# Editing a nanobody against the DNA repair protein RadC

The nanobody covers a patch of Chloroflexota RadC made up of the end of a helix, the acidic and hydrophobic loop that follows it, and several neighbouring loops. All the complexes here are computed, and the binding outcomes are predictions drawn from them, not measurements.

Target: MLSPTRRLVRELPPSERPAARLVQVGGDALSIAELLATILNTPDALALAEELLSRFGLARLSSLTVPELQQLSGVGPAQAARLVAAIALGRRLLYHKATQQQVRSPADAAQQLMPMLSHQEQEHLLVLLLNQKNYISDTIWLYKGSLNSSVVRIGEVFREAIRQQAAAVIVAHNHPSGSTEPSPEDIRVTRELRRTGELLDIELLDHLIIGKQSYTSMKERGLGF

Starting nanobody: QVQLVESGGGLVQAGGSLRLSCGASGTIVSLYNLGWYRQASGKQRELVASIITSGETYYADSVKGRFTISRDNAKNTVYLQMNSLKPEDTAVYYCKAKRRVGYDLDIYWGQGTQVTVSS

Modelled complex:
């Protein structure tokens, strides 16, 4: 619950207000709180931004949905939408950056996937499409929610890869717990994805489980491969 | 150096049959996942059939029941038996061999053989 008596942005000198600072010195010089305040754009935006960061941290804040954000005092529909949109745009920039990278190892794949998955509070499944030279050609966000073989449509993993004529795919997901330990279901899905990829001539190069600051490569562990 | 050479293409009437062959040199076909692709004029190359190292096979829906992929390890050759041919099967047919080496893909293509199905 955010305090109704928080300091207002207009109480700062005009040159020290977040939007004015952004114009004067650029976004790279602003704190995260100042960037958030510019996005939120309310009379108490800086105080609200500082409270949100103190309460949740950037990682948790970036995973909140519009309804969850609207439950917070001082965050109306417009503020929630702006924040979610800014975070979504940031993720799109990560996807765009990834499409220029060559993947020659699990570490290379993890470097691109960690910013996308490491802080997610729900289980997500991503598919990297790779060309014949192992450059990422696209990133496909497939599922939110539980991953298991009875729910995962193997054909859905490969649908966009077929359409785009990818040479290979890398599949990745996170566990809500942050653990990178493979479940029996992860192993079974990996085995089926590998077999199906071989038949479709779209190689499954790896399946990565992404944690907060670590990952597991199913291929390196020999699980499903 | 691995080389793949296709043969057996040609002109055939609708409803007819052809058998394509792909001979390999410089390697043993049983080490590779093998496939036949086709490319009609002005279209993207598409997978027609594959046979993986275990012997398991896959067929595109457009050819299932009409085409059969097989391999003969003694002759170091992969085949595509094409029955009940239709004009829409007209394309250049390519043989492909692929295996995974770590994160790297070892991929070889043949130069292709033309199949033309007249109505």
């Amino acid at each position: 619950m955010l305090s109704p008596t928080r300091r207002l942005v207009r109480e700062l000198p005009p040159s020290e207000r977040p939007a004015a600072r952004l114009v004067q010195v650029g976004g790279d010089a602003l704190s995260i709180a100042e960037l958030l305040a510019t996005i939120l754009n309310t009379p108490d935006a800086l105080a609200l931004a500082e409270e949100l960061l103190s309460r949740f941290g950037l990682a948790r804040l970036s995973s909140l949905t519009v309804p969850e954000l609207q439950q917070l005092s001082g965050v109306g529909p417009a503020q929630a939408a702006r924040l979610v949109a800014a975070i979504a745009l940031g993720r799109r920039l990560l996807y765009h950056k990834a499409t220029q990278q060559q993947v020659r190892s699990p570490a290379d794949a993890a470097q691109q996937l960690m910013p996308m998955l490491s802080h997610q509070e729900q289980e997500h499944l991503l598919v990297l499409l790779l060309n014949q030279k192992n450059y990422i050609s696209d990133t496909i966000w497939l599922y939110k929610g539980s991953l298991n073989s009875s729910v995962v449509r193997i054909g859905e993993v490969f649908r966009e890869a077929i359409r785009q004529q990818a040479a290979a795919v890398i599949v990745a997901h996170n566990h809500p717990s942050g653990s990178t330990e493979p479940s029996p279901e992860d192993i079974r899905v990996t085995r089926e994805l590998r077999r199906t990829g071989e038949l479709l001539d779209i190689e499954l190069l790896d399946h990565l489980i992404i944690g907060k600051q670590s990952y597991t490569s199913m291929k390196e562990r020999g699980l499903g491969f | 150096q691995v080389q793949l050479v296709e043969s057996g293409g040609g002109l055939v009437q609708a409803g007819g049959s052809l058998r394509l062959s792909c001979g390999a040199s410089g390697t043993i076909v049983s080490l590779y996942n093998l496939g036949w692709y086709r490319q009609a004029s002005g279209k993207q190359r598409e997978l027609v059939a594959s046979i993986i190292t275990s012997g398991e096979t896959y067929y595109a829906d457009s050819v299932k029941g009409r085409f059969t992929i097989s391999r003969d390890n003694a002759k170091n050759t992969v085949y595509l038996q094409m029955n009940s041919l239709k004009p829409e099967d007209t394309a250049v047919y390519y043989c492909k061999a692929k295996r995974r080496v770590g994160y790297d893909l070892d991929i070889y293509w043949g130069q292709g053989t033309q199949v033309t199905v007249s109505s």

Numbering is sequential along each chain, not by an antibody scheme. Edits are always to the binder, and each trial starts from the best design so far, called the parent.

## Trial 1: Lys98Val

Lys98 in CDR3 forms salt bridges with target Asp201 and Glu203 and hydrogen-bonds to the Asp201 backbone. According to the prediction, the variant binds better, and it becomes the parent. Valine only grazes those acids, so the contacts don't explain the gain.

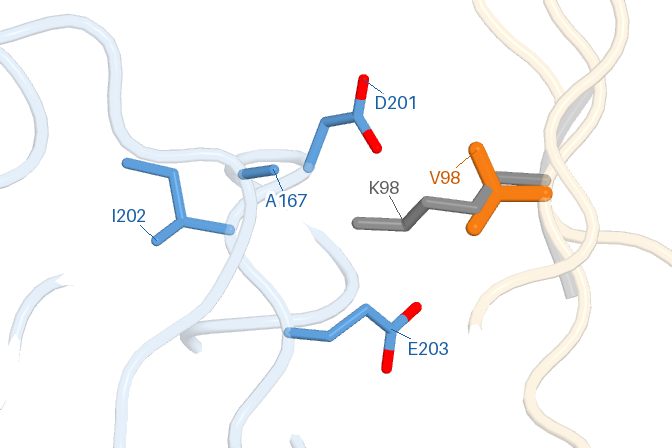
Lys98Val, with the old side chain gray, the new one orange, and target Ala167, Asp201, Ile202 and Glu203 blue. Only one of the repeated predictions is pictured each time, with dashes for its possible hydrogen bonds; the text counts only contacts that most of the models share.

## Trial 2: Thr57Tyr + Leu105Met

Thr57 in CDR2 brushes target Leu199, while Leu105 in CDR3 rests against target Ala167, Glu203 and Leu205. Once these edits are introduced, the predicted interaction weakens. Tyr57 stays peripheral and Met105 makes only faint contact, so looser packing may be the cost.

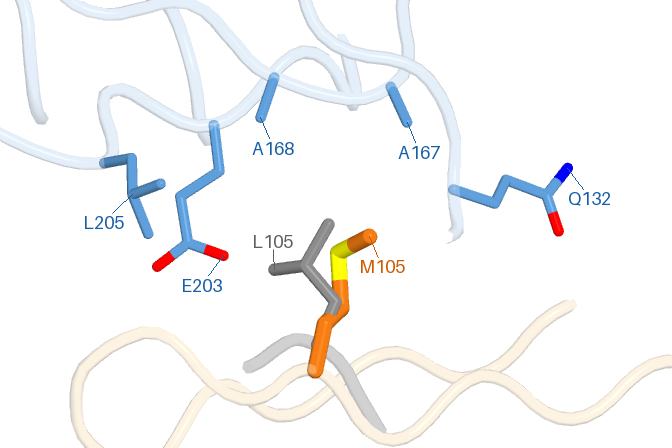
Leu105Met beside target Ala167, Glu203 and Leu205.

## Trial 3: Arg100Pro

Arg100 in CDR3 lies against target Leu205 and forms a salt bridge with Glu203. Against the parent, the variant loses heavily on predicted affinity. No reliable binding arrangement emerges. Proline removes the charge and restricts the backbone, and either could upset the loop's fit.

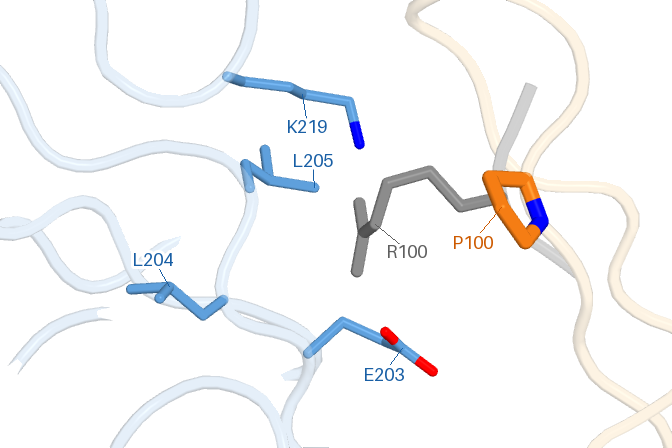
Arg100Pro overlaid on the parent's pose, near target Glu203, Leu205 and Lys219.

## Trial 4: Glu56Asp + Ile107Met

Glu56 in CDR2 lies along target Arg195 and Leu199, pairing with the arginine's charge, and Ile107 in CDR3 touches target Gln132. With both edits applied, binding is expected to be reduced. Met107 still meets Gln132, while the shorter Asp56 keeps the salt bridge but loses the packing, a possible cause.

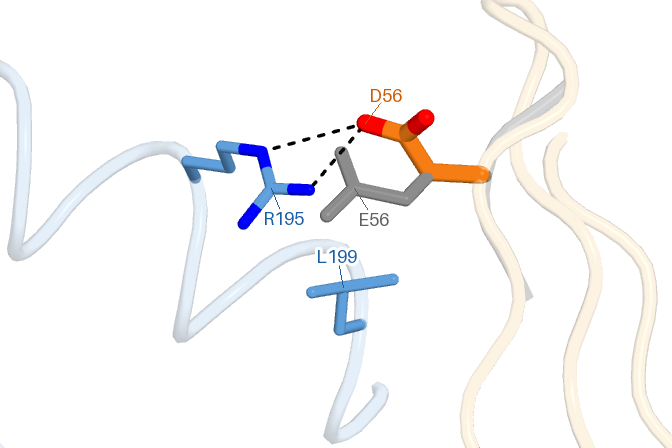
Glu56Asp beside target Arg195 and Leu199.

## Trial 5: Lys96His + Ile107Leu

Lys96 in CDR3 forms a salt bridge with target Asp201, and Ile107 leans on target Gln132. Predicted affinity after these edits stands below the parent's. The nanobody sits differently, with His96 skimming target Lys133 and Leu107 finding no lasting partner. Histidine is mostly neutral, so a charge anchor has plausibly been lost.

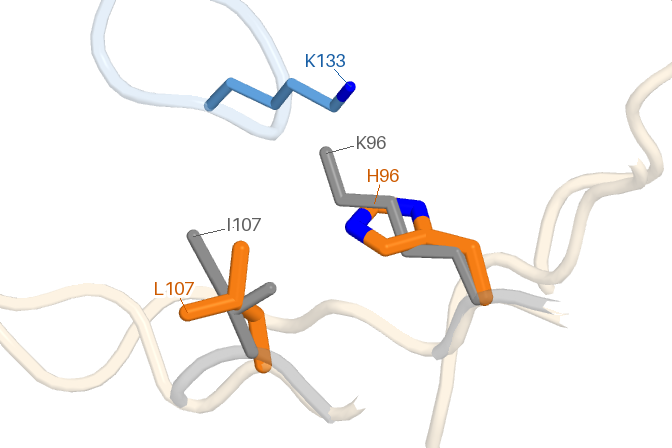
Lys96His + Ile107Leu near target Lys133, with the parent overlaid on the new pose.

## Trial 6: Leu31Asp + Asn33Arg

In CDR1, Leu31 has no consistent contact, and Asn33 hydrogen-bonds to target Glu198 and Glu203. The prediction has this variant binding better, so both edits carry forward. Arg33 lies against Glu198 and forms salt bridges with target Asp201 and Glu203, while Asp31 stays unengaged. A long cation reaching into this acidic cluster is the likely benefit, though neither edit is tested alone.

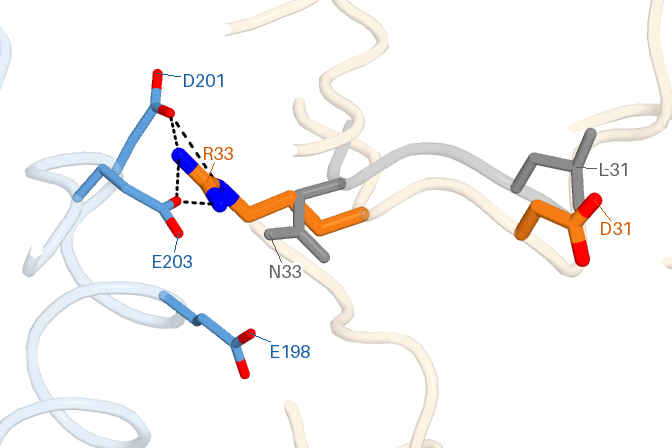
Leu31Asp + Asn33Arg with target Glu198, Asp201 and Glu203.

## Trial 7: Ile52Phe + Tyr103Leu + Leu105Phe

Ile52 in CDR2 contacts target Glu198 and Leu199, and Leu105 meets target Glu203. Tyr103 in CDR3 covers the target loop from Val103 to Pro106, hydrogen-bonds to Asp206 and makes a backbone hydrogen bond with Asn134. Once the edits are in, the modelled interaction weakens sharply, leaving no dependable pose. Losing the tyrosine or crowding in the phenylalanines could each be responsible.

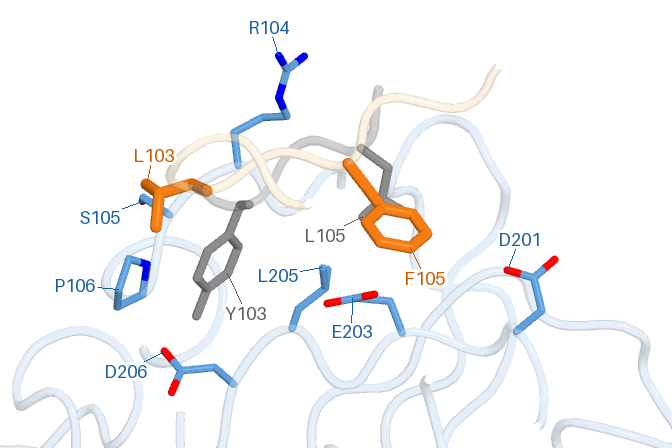
Tyr103Leu + Leu105Phe overlaid on the parent's pose, near target Arg104, Pro106, Glu203 and Asp206.

## Trial 8: Arg33Gln + Thr57Glu + Tyr103Ser

Arg33 pairs with target Asp201 and Glu203, Thr57 grazes target Leu199, and Tyr103 spans target Val103 to Pro106 and Asp206. The variant loses to the parent on computed affinity by a wide margin and cannot be placed reliably. It gives up a cation and an aromatic ring and adds an acid near an acidic surface, any of which might hurt.

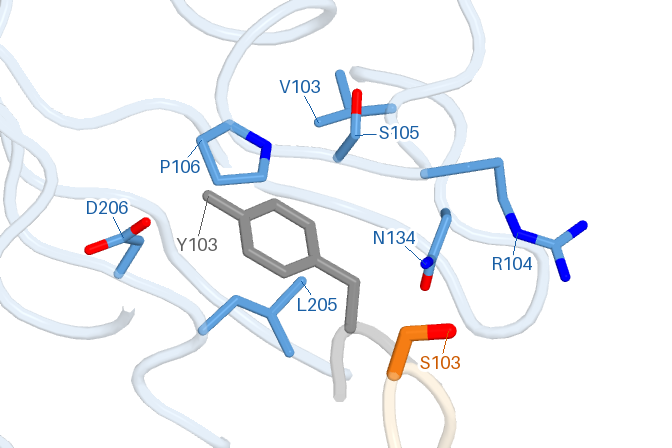
Tyr103Ser overlaid on the parent's pose, near target Val103 to Pro106, Asn134 and Asp206.

## Trial 9: Ser50Val + Ile52Thr + Tyr58His

These CDR2 residues face the target helix: Ser50 hydrogen-bonds to its backbone at Leu199, Ile52 touches its Glu198 and Leu199, and Tyr58 covers its Leu199 and Leu200. With the edits applied, predicted binding is enhanced, and this becomes the parent. His58 keeps both leucines, Thr52 keeps Glu198, and Val50 makes only glancing contact. The contacts thin out, so they offer no clear reason for the gain.

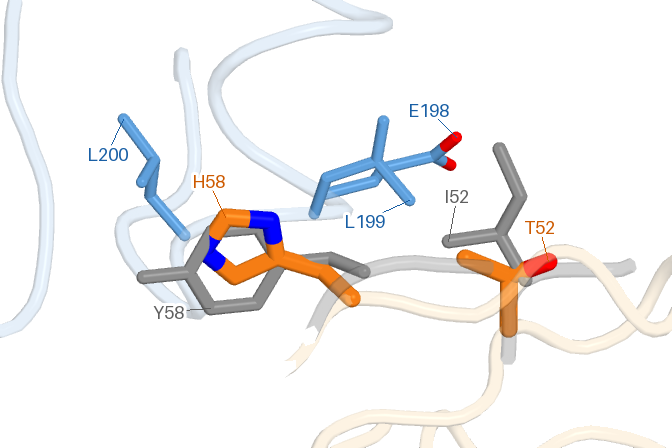
Ile52Thr + Tyr58His against target Glu198, Leu199 and Leu200.

## Trial 10: Val50Met + Ile107Gln

Val50 lightly touches target Glu198, Leu199 and Asp201, and Ile107 rests on target Gln132. Computed affinity afterwards stands far below the parent's. Met50 presses against Leu199 and Asp201 and Gln107 hydrogen-bonds to Gln132, while binder Leu105 loses target Ala167. Extra bulk at position 50 might disturb the fit, but the contacts hardly explain so large a drop.

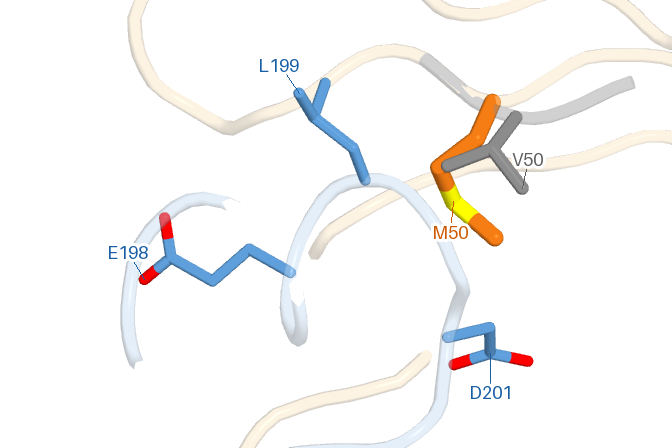
Val50Met beside target Glu198, Leu199 and Asp201.

## Trial 11: Arg100Tyr

In this parent, Arg100 pairs with target Glu203, hydrogen-bonds to the backbone of Leu204 and Leu205, and sits close to the like-charged Lys219. According to the prediction, the variant binds worse. Tyr100 lies against target Ala168, Glu203 and Leu205 without those polar bonds, which apparently matter more than relief from charge repulsion.

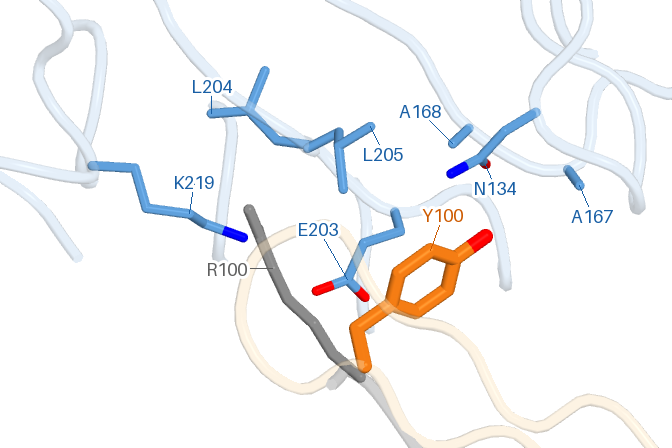
Arg100Tyr among target Ala168, Glu203, Leu204, Leu205 and Lys219.

## Trial 12: Thr52Asn + Glu56Val + Leu105Ile

Thr52 touches target Glu198, Glu56 pairs with target Arg195, and Leu105 sits on target Ala167 and Glu203. Once these edits are introduced, the predicted interaction weakens greatly and the pose becomes uncertain. Valine cannot keep the salt bridge, which makes it a suspect, but the other edits may contribute.

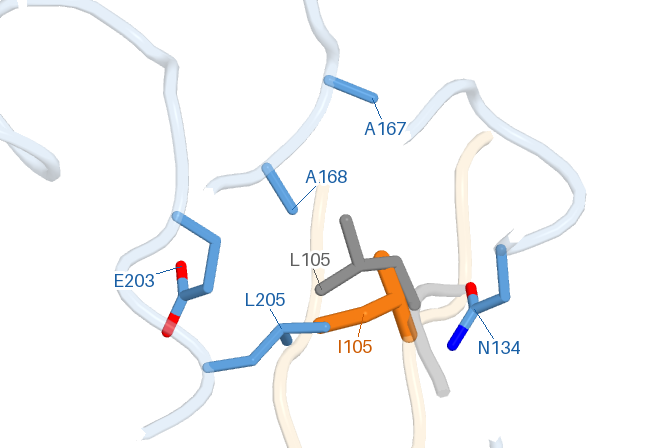
Leu105Ile overlaid on the parent's pose, near target Ala167, Glu203 and Leu205.

## Trial 13: Val50Tyr + Asp104Glu + Leu105Val

Val50 skims the end of the target helix, Asp104 in CDR3 brushes target Arg104 and Asn134, and Leu105 contacts target Ala167 and Glu203. Against the parent, the variant loses badly on predicted affinity, with no trustworthy complex to inspect. Tyrosine may be too large at position 50, or valine too short at 105.

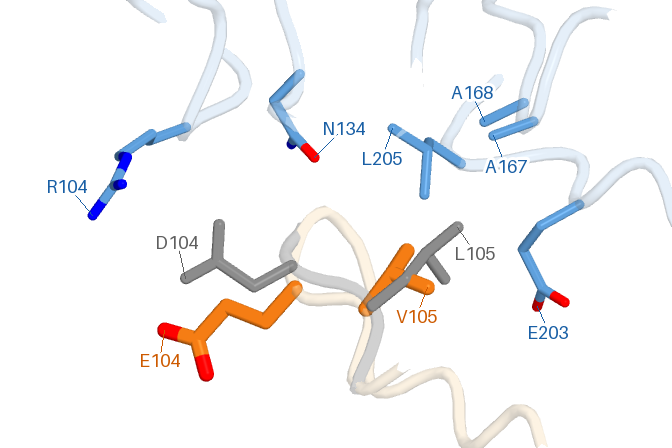
Asp104Glu + Leu105Val overlaid on the parent's pose, near target Arg104, Asn134, Ala167 and Glu203.

## Trial 14: Tyr103Arg

Tyr103 nestles against target Val103 to Pro106 and Ile170 and hydrogen-bonds to Asp206. With this edit alone, binding is expected to be greatly reduced. No convincing pose remains. Arginine could in principle pair with Asp206, but it probably fits this surface less well than a ring and may be repelled by target Arg104.

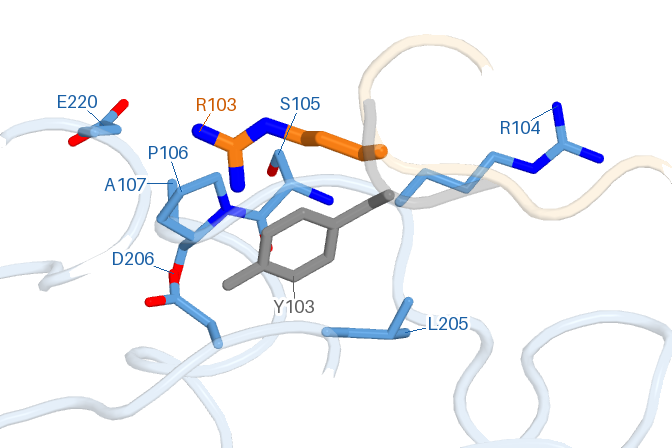
Tyr103Arg overlaid on the parent's pose, near target Arg104, Pro106 and Asp206.

## Trial 15: Arg100Phe + Asp104Asn

Arg100 bonds to target Glu203 and the adjoining backbone, while Asp104 only just reaches target Arg104 and Asn134. Modelled affinity after the edits stands below the parent's. Phe100 keeps only packing with Glu203 and Leu205, and Asn104 has no stable contact. As with tyrosine, a ring seems a poor substitute for arginine's polar bonds.

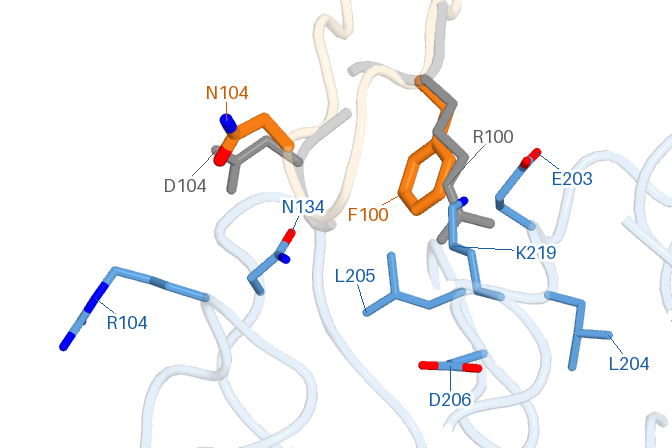
Arg100Phe + Asp104Asn with target Arg104, Asn134, Glu203 and Leu205.

## Trial 16: Tyr103Met + Leu105Ile

Tyr103 engages target Val103 to Pro106, Asn134, Ile170 and Asp206, and Leu105 touches target Ala167 and Glu203. The prediction has the variant binding worse than the parent. Met103 keeps part of the loop and the Asn134 backbone bond but loses Val103, Ile170 and Asp206, while Ile105 trades Ala167 for target Leu205. Methionine seems to replace only some of what tyrosine does, though Ile105 may share the blame.

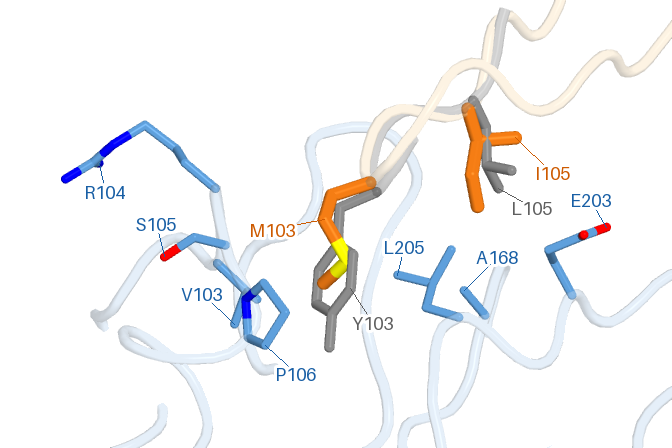
Tyr103Met + Leu105Ile with target Val103 to Pro106, Glu203 and Leu205.

## Trial 17: Val50Ser + His58Tyr + Asp104Thr

Val50 grazes the target helix, His58 covers its Leu199 and Leu200, and Asp104 brushes target Arg104 and Asn134. Once the edits are introduced, the predicted interaction stays about the same, so the parent is kept. Ser50 regains its bond to the Leu199 backbone, Tyr58 covers both leucines, and Thr104 meets Asn134. Undoing two edits from trial 9 at no clear cost hints that Ile52Thr mattered there, although Thr104 could be compensating.

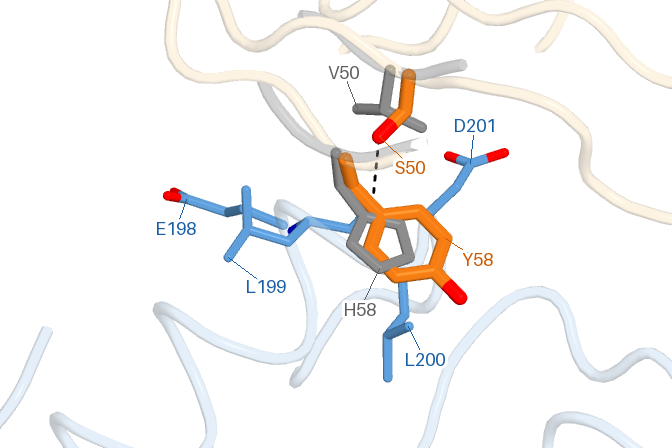
Val50Ser + His58Tyr against target Glu198, Leu199, Leu200 and Asp201.

## What this target wants from a binder

The best design comes from trial 9 and carries Leu31Asp + Asn33Arg + Ser50Val + Ile52Thr + Tyr58His + Lys98Val. It is predicted to bind far better than the starting nanobody, with a confidently modelled interface.

Final nanobody: QVQLVESGGGLVQAGGSLRLSCGASGTIVSDYRLGWYRQASGKQRELVAVITTSGETHYADSVKGRFTISRDNAKNTVYLQMNSLKPEDTAVYYCKAVRRVGYDLDIYWGQGTQVTVSS

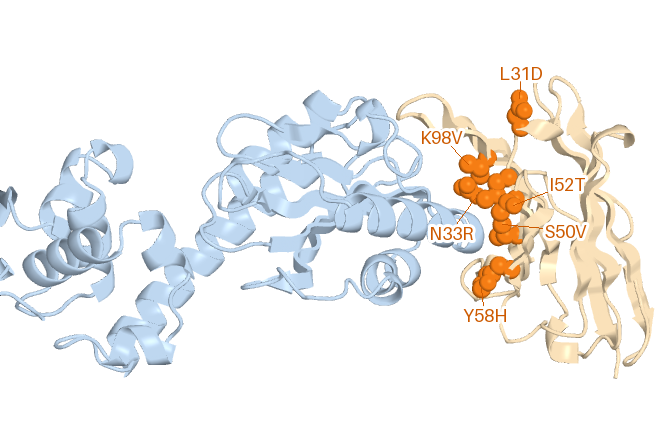
The whole final complex, with the target pale blue, the binder pale orange and side chains that differ from the start as orange spheres.

The predictions favor well-placed cations around target Asp201 and Glu203, supplied by binder Arg33, Lys96 and Arg100. Placement appears to count for more than total charge, since valine beats lysine at binder position 98. They also favor binder Tyr103, which combines broad packing on the target's Val103 to Pro106 loop with a hydrogen bond to Asp206. Single edits support keeping Arg100 and Tyr103, whereas the case for Arg33, Lys96 and the positions below rests on combined edits or contacts.

Along the target helix, the favored binder has Glu56 reaching Arg195, small side chains at 50 and 52, and a ring at 58 over Leu199 and Leu200. Aliphatic Leu105 and Ile107 cover target Ala167 and Gln132, respectively. In the unedited framework, Tyr37 hydrogen-bonds to target Asp201, and Gln44 and Arg45 to target Gln165.

The predictions disfavor proline or aromatics at binder position 100, replacement of Tyr103, and combinations that put bulk at 50 or remove Lys96 or Leu105.